Designing a minibinder for a Dyadobacter LuxR-family regulator

The target is a two-component transcriptional regulator of the LuxR family, from Dyadobacter. The site lies toward its C-terminus, on short helices and their connecting loops, and mixes aromatic, aliphatic and charged side chains.

Target sequence: MNQITRILLVDDHELVLWALVAIIREKLPDTQVLSASTFDQGLETIKNTPVDLIILDIDVPGGNSTKMLEKLRSLRADIRVLIHTAMEEEDYSIKYLTAGADGFLSKASPLPTVAEAIQTVLRGEKYMSLKTQNLLANSYLKSVANPTKPKEASTITPREAEIITLLLQGKWTKEIASQLGIKWSTVSTHKLSIFEKFGVTNVIQLYKKILQDYPDLIDVSTTQVKPKS

Starting binder, 87 residues: SKYVKKLMKNPEFQKVLSAIYQAMQEMGIPEDEAEMRKEIAEMTKKELLKFIETQLKLVKKIKKISNDPALDKFIKKLEEMKKMVEQ

Every structure and outcome here is computed, and none has been checked by experiment. Residues numbered up to 87 belong to the binder, and all higher numbers refer to the target.

The first design makes Q25S and I29L, and the predicted interaction with the target benefits. Position 25 has no steady contact before or after. In the loop following helix 2, Ile29 meets only Phe195, while Leu29 also reaches Lys191 and Leu192 and hydrogen bonds through its backbone to Thr173. The binder shifts, bringing Met24 against Trp184 and Met27 against Leu192 and Phe195. Broader nonpolar contact may explain the gain, though neither change is isolated. Both enter the working design.

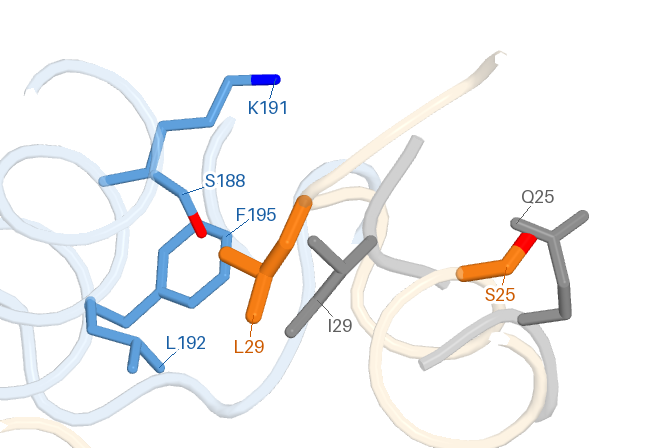
I29L and Q25S with target Lys191, Leu192 and Phe195, showing old side chains in gray, new ones in orange and target residues in blue. Here and below, any dashes link polar atoms that lie close in one sampled model; a bond that most other predictions lack is treated as absent in the text.

After L29G, the binder is predicted to hold the target far more tightly than the working design does. Glycine gives up the leucine's contacts and only grazes Val203. However, Pro30 now rests on Trp172 and forms a backbone hydrogen bond with Thr173, and Glu31 hydrogen bonds to Trp184. Glycine's flexibility plausibly lets these neighbors settle. Gly29 is carried forward.

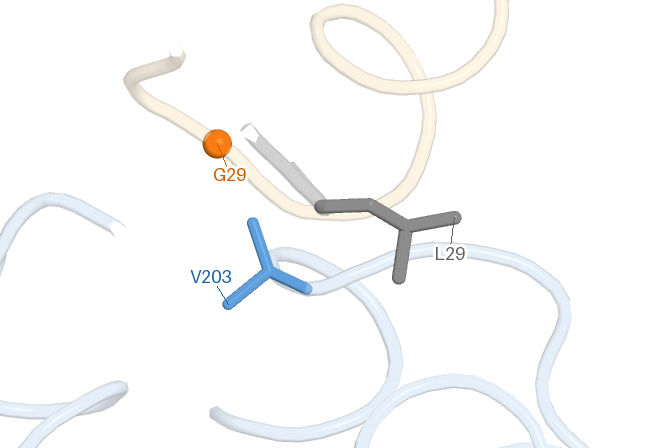
L29G beside target Val203.

Carrying I62L, the binder is probably much weaker than the working design. Ile62, on helix 4, touches Leu192, Phe195, Glu196 and Thr201, while the leucine variant cannot be placed reliably. Moving a side-chain branch may disturb the fit among these particular neighbors. Ile62 stays.

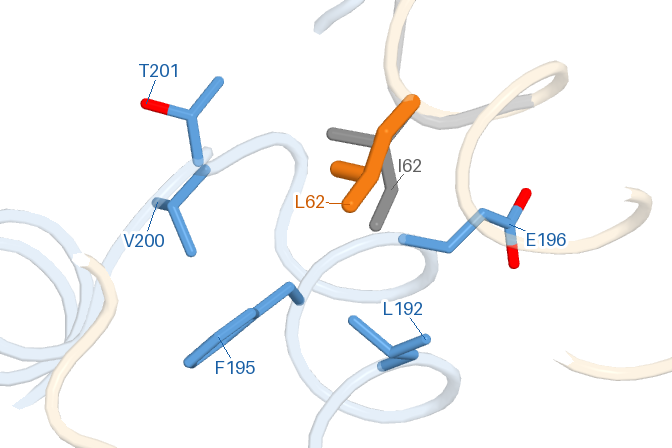
I62L among target Leu192, Phe195, Glu196 and Thr201.

With G28M, E39V and K61W, the modelled interaction suffers badly. Originally Gly28 hydrogen bonds through its backbone to Lys191, Glu39 on helix 3 lies against Trp184, and Lys61 lies against Glu196. The variant has no dependable pose. Added bulk at 28 or lost charge at 61 could be responsible, and all three changes are dropped.

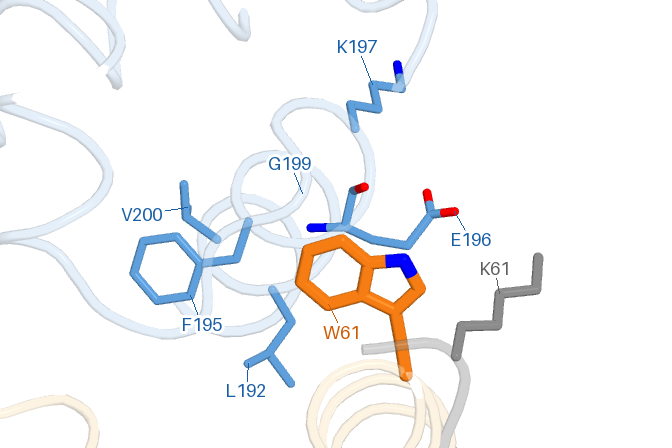
K61W near target Glu196 and Lys197.

After E31K and L58I, the expected hold is far looser, and the pair is discarded. Glu31 hydrogen bonds to Thr173 and Trp184, and Leu58 on helix 4 covers Leu192. The variant's placement is uncertain. Lysine cannot accept those bonds and brings positive charge near Lys191, though isoleucine's shape may also contribute.

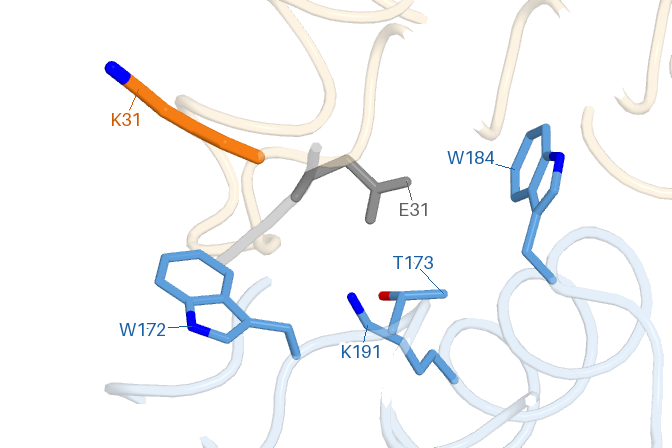
E31K with target Thr173, Trp184 and Lys191.

With E39Q, I40F and F51Y, the binder is predicted to be much weaker. Gln39 keeps its contact with Trp184, and Phe40 engages that ring more than isoleucine does. On helix 4, Tyr51 gains a hydrogen bond to Ser188 but loses phenylalanine's contact with Trp184. The Pro30–Thr173 and Glu31–Trp184 hydrogen bonds also disappear, perhaps outweighing the additions. None is kept.

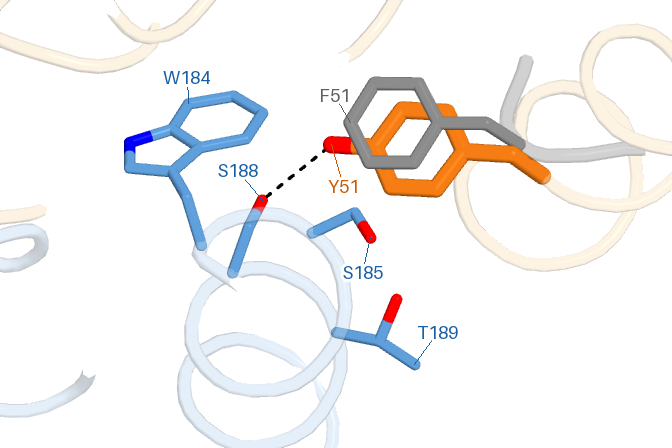
F51Y beside target Trp184, Ser185 and Ser188.

The computed interaction suffers heavily with L58M alone. Leu58 sits against Leu192, whereas the methionine variant finds no trustworthy position. A compact, branched side chain may fit here better than a longer, flexible one, so leucine remains.

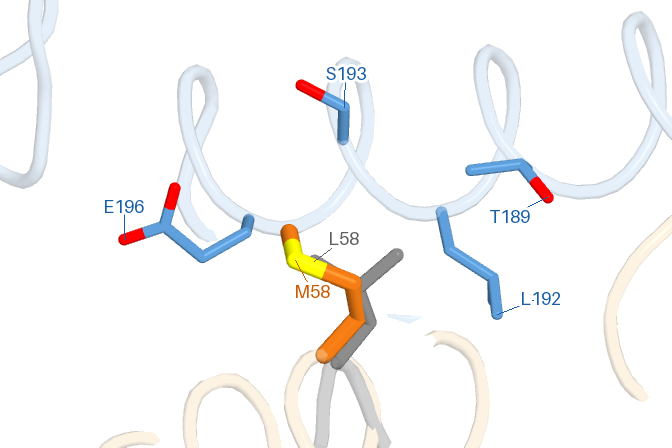
L58M near target Leu192 and Ser193.

After M36W and F51T, the binder is expected to hold on far more loosely. Met36 on helix 3 and Phe51 both lie against Trp184, with Phe51 also spanning Ser185 and Ser188. No clear pose emerges for the variant. Tryptophan may crowd the target's ring, or threonine may leave it uncovered. Both are set aside.

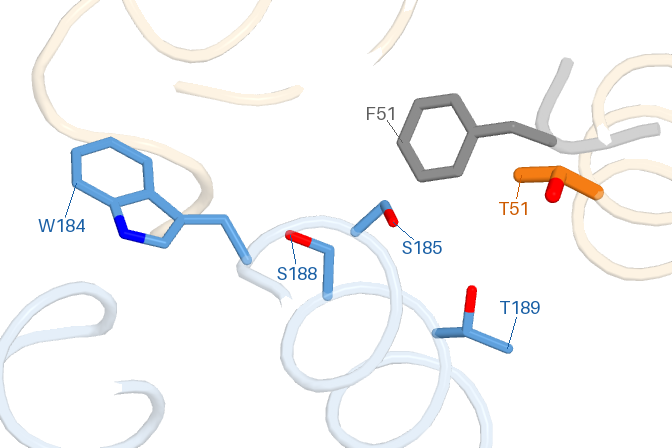
F51T with target Trp184, Ser185 and Ser188.

Carrying E26Q, M36Q and L71E, the binder is probably far weaker, and the working design stands. Glu26 and Leu71 only brush Asn202 and Thr201, respectively, while Met36 contacts Trp184. The new contacts cannot be read reliably. Polar replacements could weaken either the cover over Trp184 or the binder's own core.

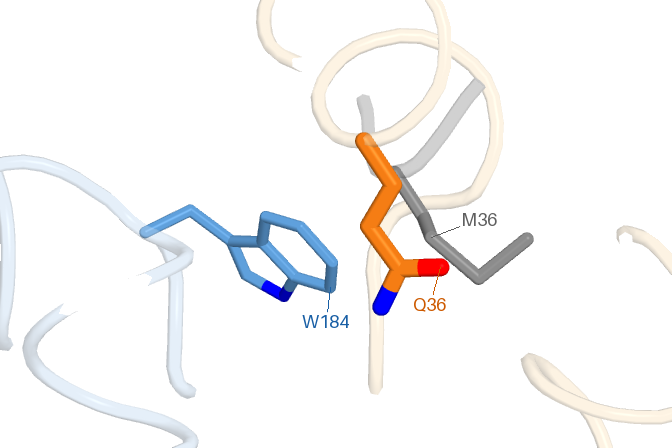
M36Q beside target Trp184.

With K61L and I65V, the predicted interaction deteriorates sharply. Lys61 and Ile65, a helical turn apart, both meet Glu196, and Ile65 also reaches Gly199. The variant's docking is unresolved. Losing a positive charge beside the glutamate and shortening residue 65 are both plausible costs. Neither change is retained.

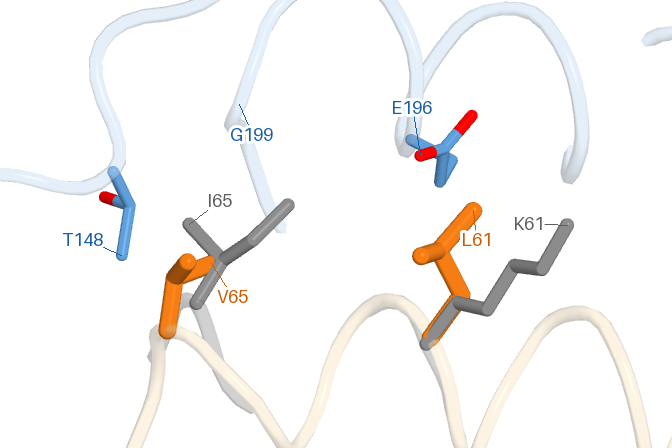
K61L and I65V near target Glu196 and Gly199.

After M27F, I62R and S66H, the modelled grip is much looser, so these are dropped. Met27 and Ile62 share Leu192 and Phe195, and Ser66 skims Thr201. The variant has no well-defined placement. All three replacements are larger, and arginine brings charge to a mostly nonpolar patch, so crowding or buried charge may be involved.

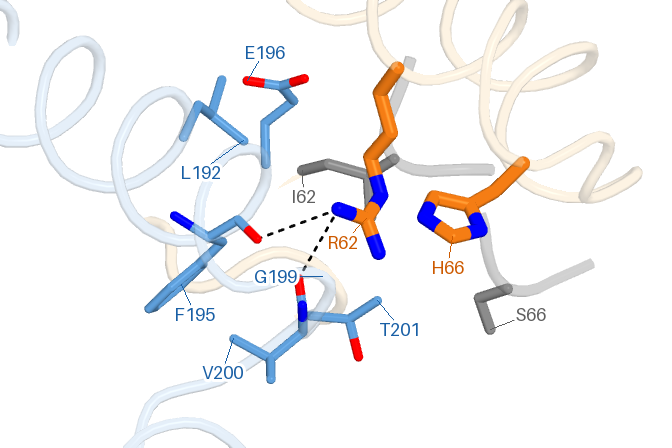
I62R and S66H with target Leu192, Phe195 and Thr201.

With E26R, F51Y and K61V, the binder is expected to be far weaker. Position 26 still grazes Asn202, and Val61 touches Glu196 without lysine's charge. Tyr51 keeps phenylalanine's contacts and adds a hydrogen bond to Ser188. As in the earlier tyrosine design, the Pro30–Thr173 bond is lost, though tyrosine cannot be singled out as the cause. The set is discarded.

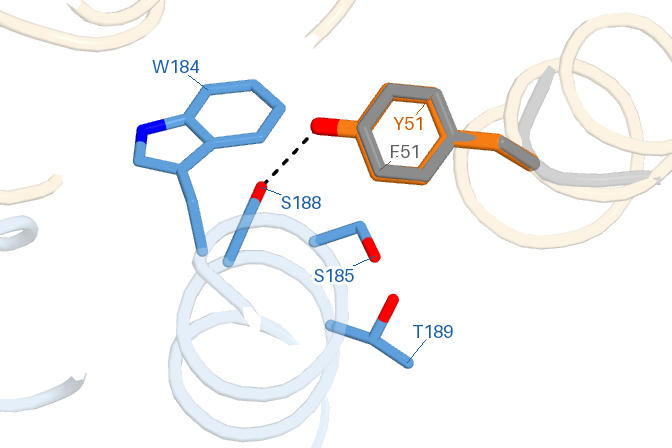
F51Y against target Trp184, Ser185 and Ser188.

The computed interaction suffers greatly with G29L, Q55N and I62L. Leu29 recovers its earlier contacts, but Pro30 loses Trp172 and its bond to Thr173. The shorter Asn55 keeps Leu192 but loses glutamine's hydrogen bond to Thr189. Leu62 trades Leu192 and Glu196 for Val200. Separate comparisons have already gone against both leucines, and nothing is carried forward.

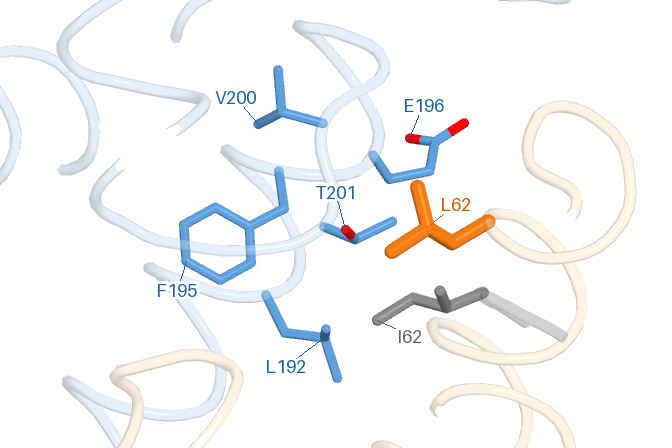
I62L with target Leu192, Phe195, Val200 and Thr201.

After F51Q and L58F, the predicted hold is far looser, and both are rejected. The variant cannot be positioned with confidence. Glutamine removes the ring that meets Trp184, while phenylalanine may be too bulky for leucine's place against Leu192.

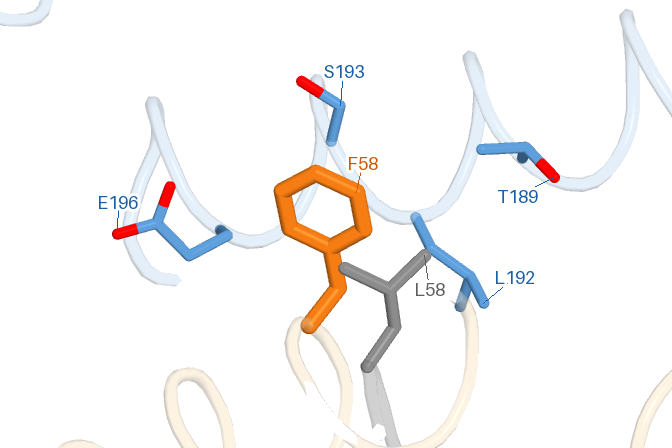
L58F near target Leu192 and Ser193.

Carrying E31Q alone, the binder is probably much weaker. Glutamine keeps the hydrogen bond to Trp184 but loses the one to Thr173. Glu39 gains contacts around Lys183 and Trp184, while Asp32 leaves Trp172 and Glu35 leaves Lys174. Since the two side chains are similar in size, the carboxylate appears important for seating the loop. Glu31 stays.

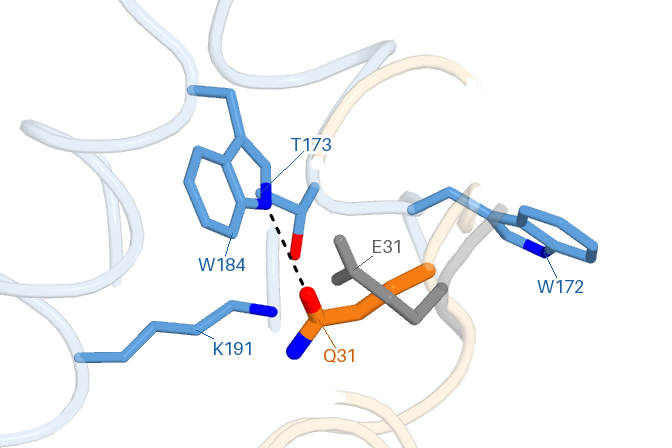
E31Q with target Thr173, Trp184 and Lys191.

With G28A and P30H, the modelled interaction suffers. Ala28 touches Lys191 but lacks glycine's backbone hydrogen bond to it. His30 preserves proline's contacts with Trp172 and Thr173 and adds Gly170, while Asp32 loses Lys174. The loop may prefer the backbone geometry of glycine and proline, and both remain.

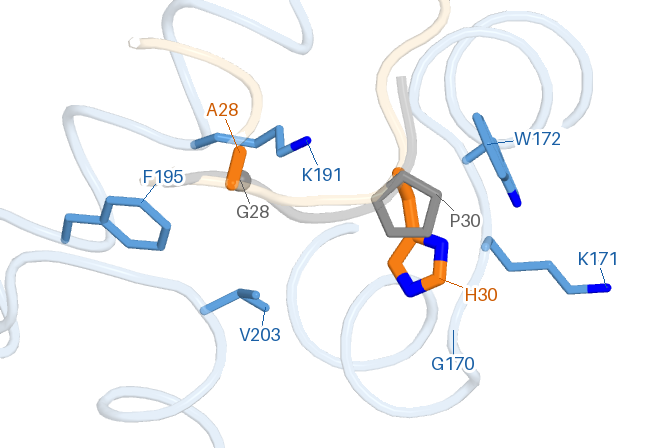
G28A and P30H near target Gly170, Trp172 and Lys191.

After K61R, I62L and I65K, the binder is predicted to hold on more tightly than the working design does. Arg61 stays against Glu196, and Lys65 replaces isoleucine's nonpolar contact with a salt bridge and a hydrogen bond to that glutamate's backbone. Leu62 leaves Leu192 and adds Gly199 and Val200. Glu31 also gains a salt bridge to Lys191, though that appears in some losing designs too. Because I62L alone fares badly, its new neighbors likely accommodate it or compensate for it. All three join the working design.

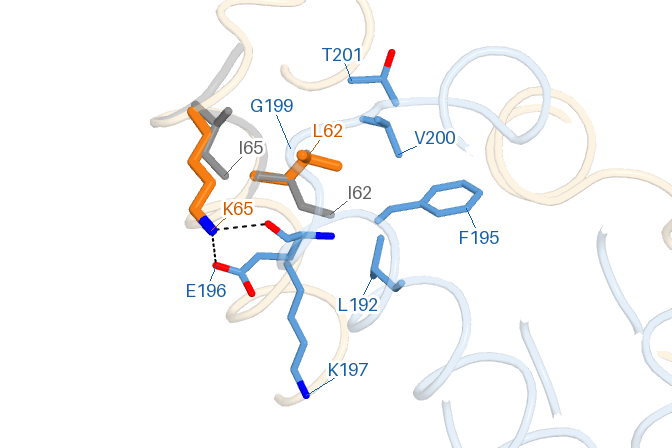
I62L and I65K with target Phe195, Glu196, Gly199 and Val200.

Carrying G29L, Q55N and S66V, the binder is probably about as strong as the working design. Leu29 regains Thr173, Lys191, Leu192 and Phe195, Asn55 keeps Leu192, and Val66 meets Gly199 and Thr201 more fully than serine does. Pro30 loses Trp172, and Glu31 loses its bond to Trp184. Valine or the revised helix 4 may offset the leucine's earlier cost, but the contacts do not settle this. The working design is unchanged.

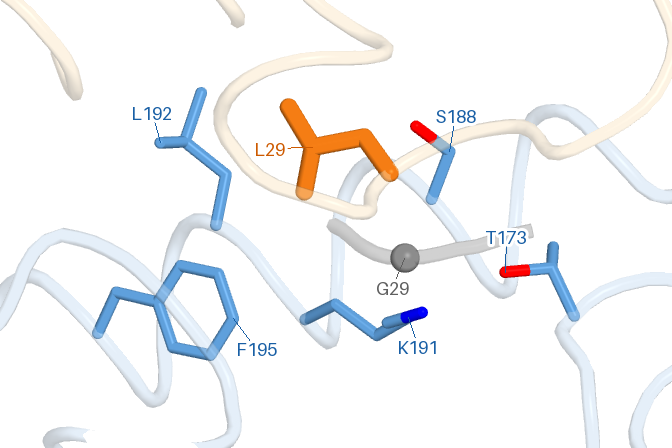
G29L with target Thr173, Lys191, Leu192 and Phe195.

The best design overall therefore carries Q25S, I29G, K61R, I62L and I65K. It has a confidently modelled interface and is predicted to bind far better than the start.

Final sequence: SKYVKKLMKNPEFQKVLSAIYQAMSEMGGPEDEAEMRKEIAEMTKKELLKFIETQLKLVKRLKKKSNDPALDKFIKKLEEMKKMVEQ

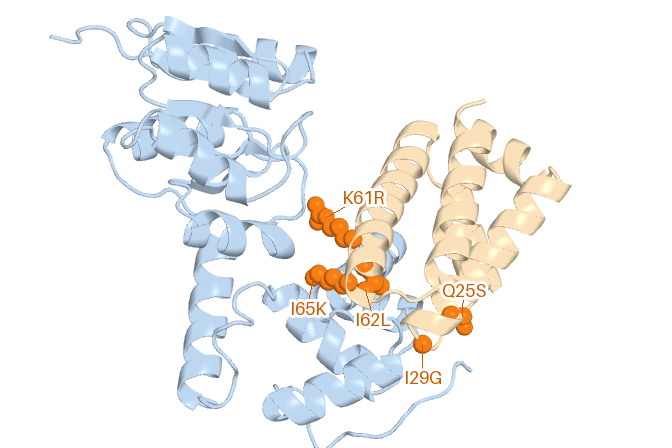
The final complex, with the target pale blue, the binder pale orange and side chains that differ from the start as orange spheres.

The predictions favor a binder whose loop fits closely along the target's Trp172, Thr173 and Lys191. Glycine at 29 and glutamate at 31 have direct support from single changes, although leucine at 29 is tolerated in one combination. Gly28 and Pro30 are favored as a pair.

They also favor nonpolar cover for Trp184, supplied by Met24, Met36 and Phe51, and for Leu192 and Phe195, supplied by Met27, Leu58, Val59 and an aliphatic residue at 62. Near Glu196, they favor positive side chains at 61 and 65, and leucine at 62 is supported only alongside Arg61 and Lys65.

The predictions argue against removing the negative charge at 31, using methionine at 58 or making I62L alone. From combined changes, they also discourage replacing Phe51 or Met36, adding bulk at 27 or 28, and losing the positive charge at 61.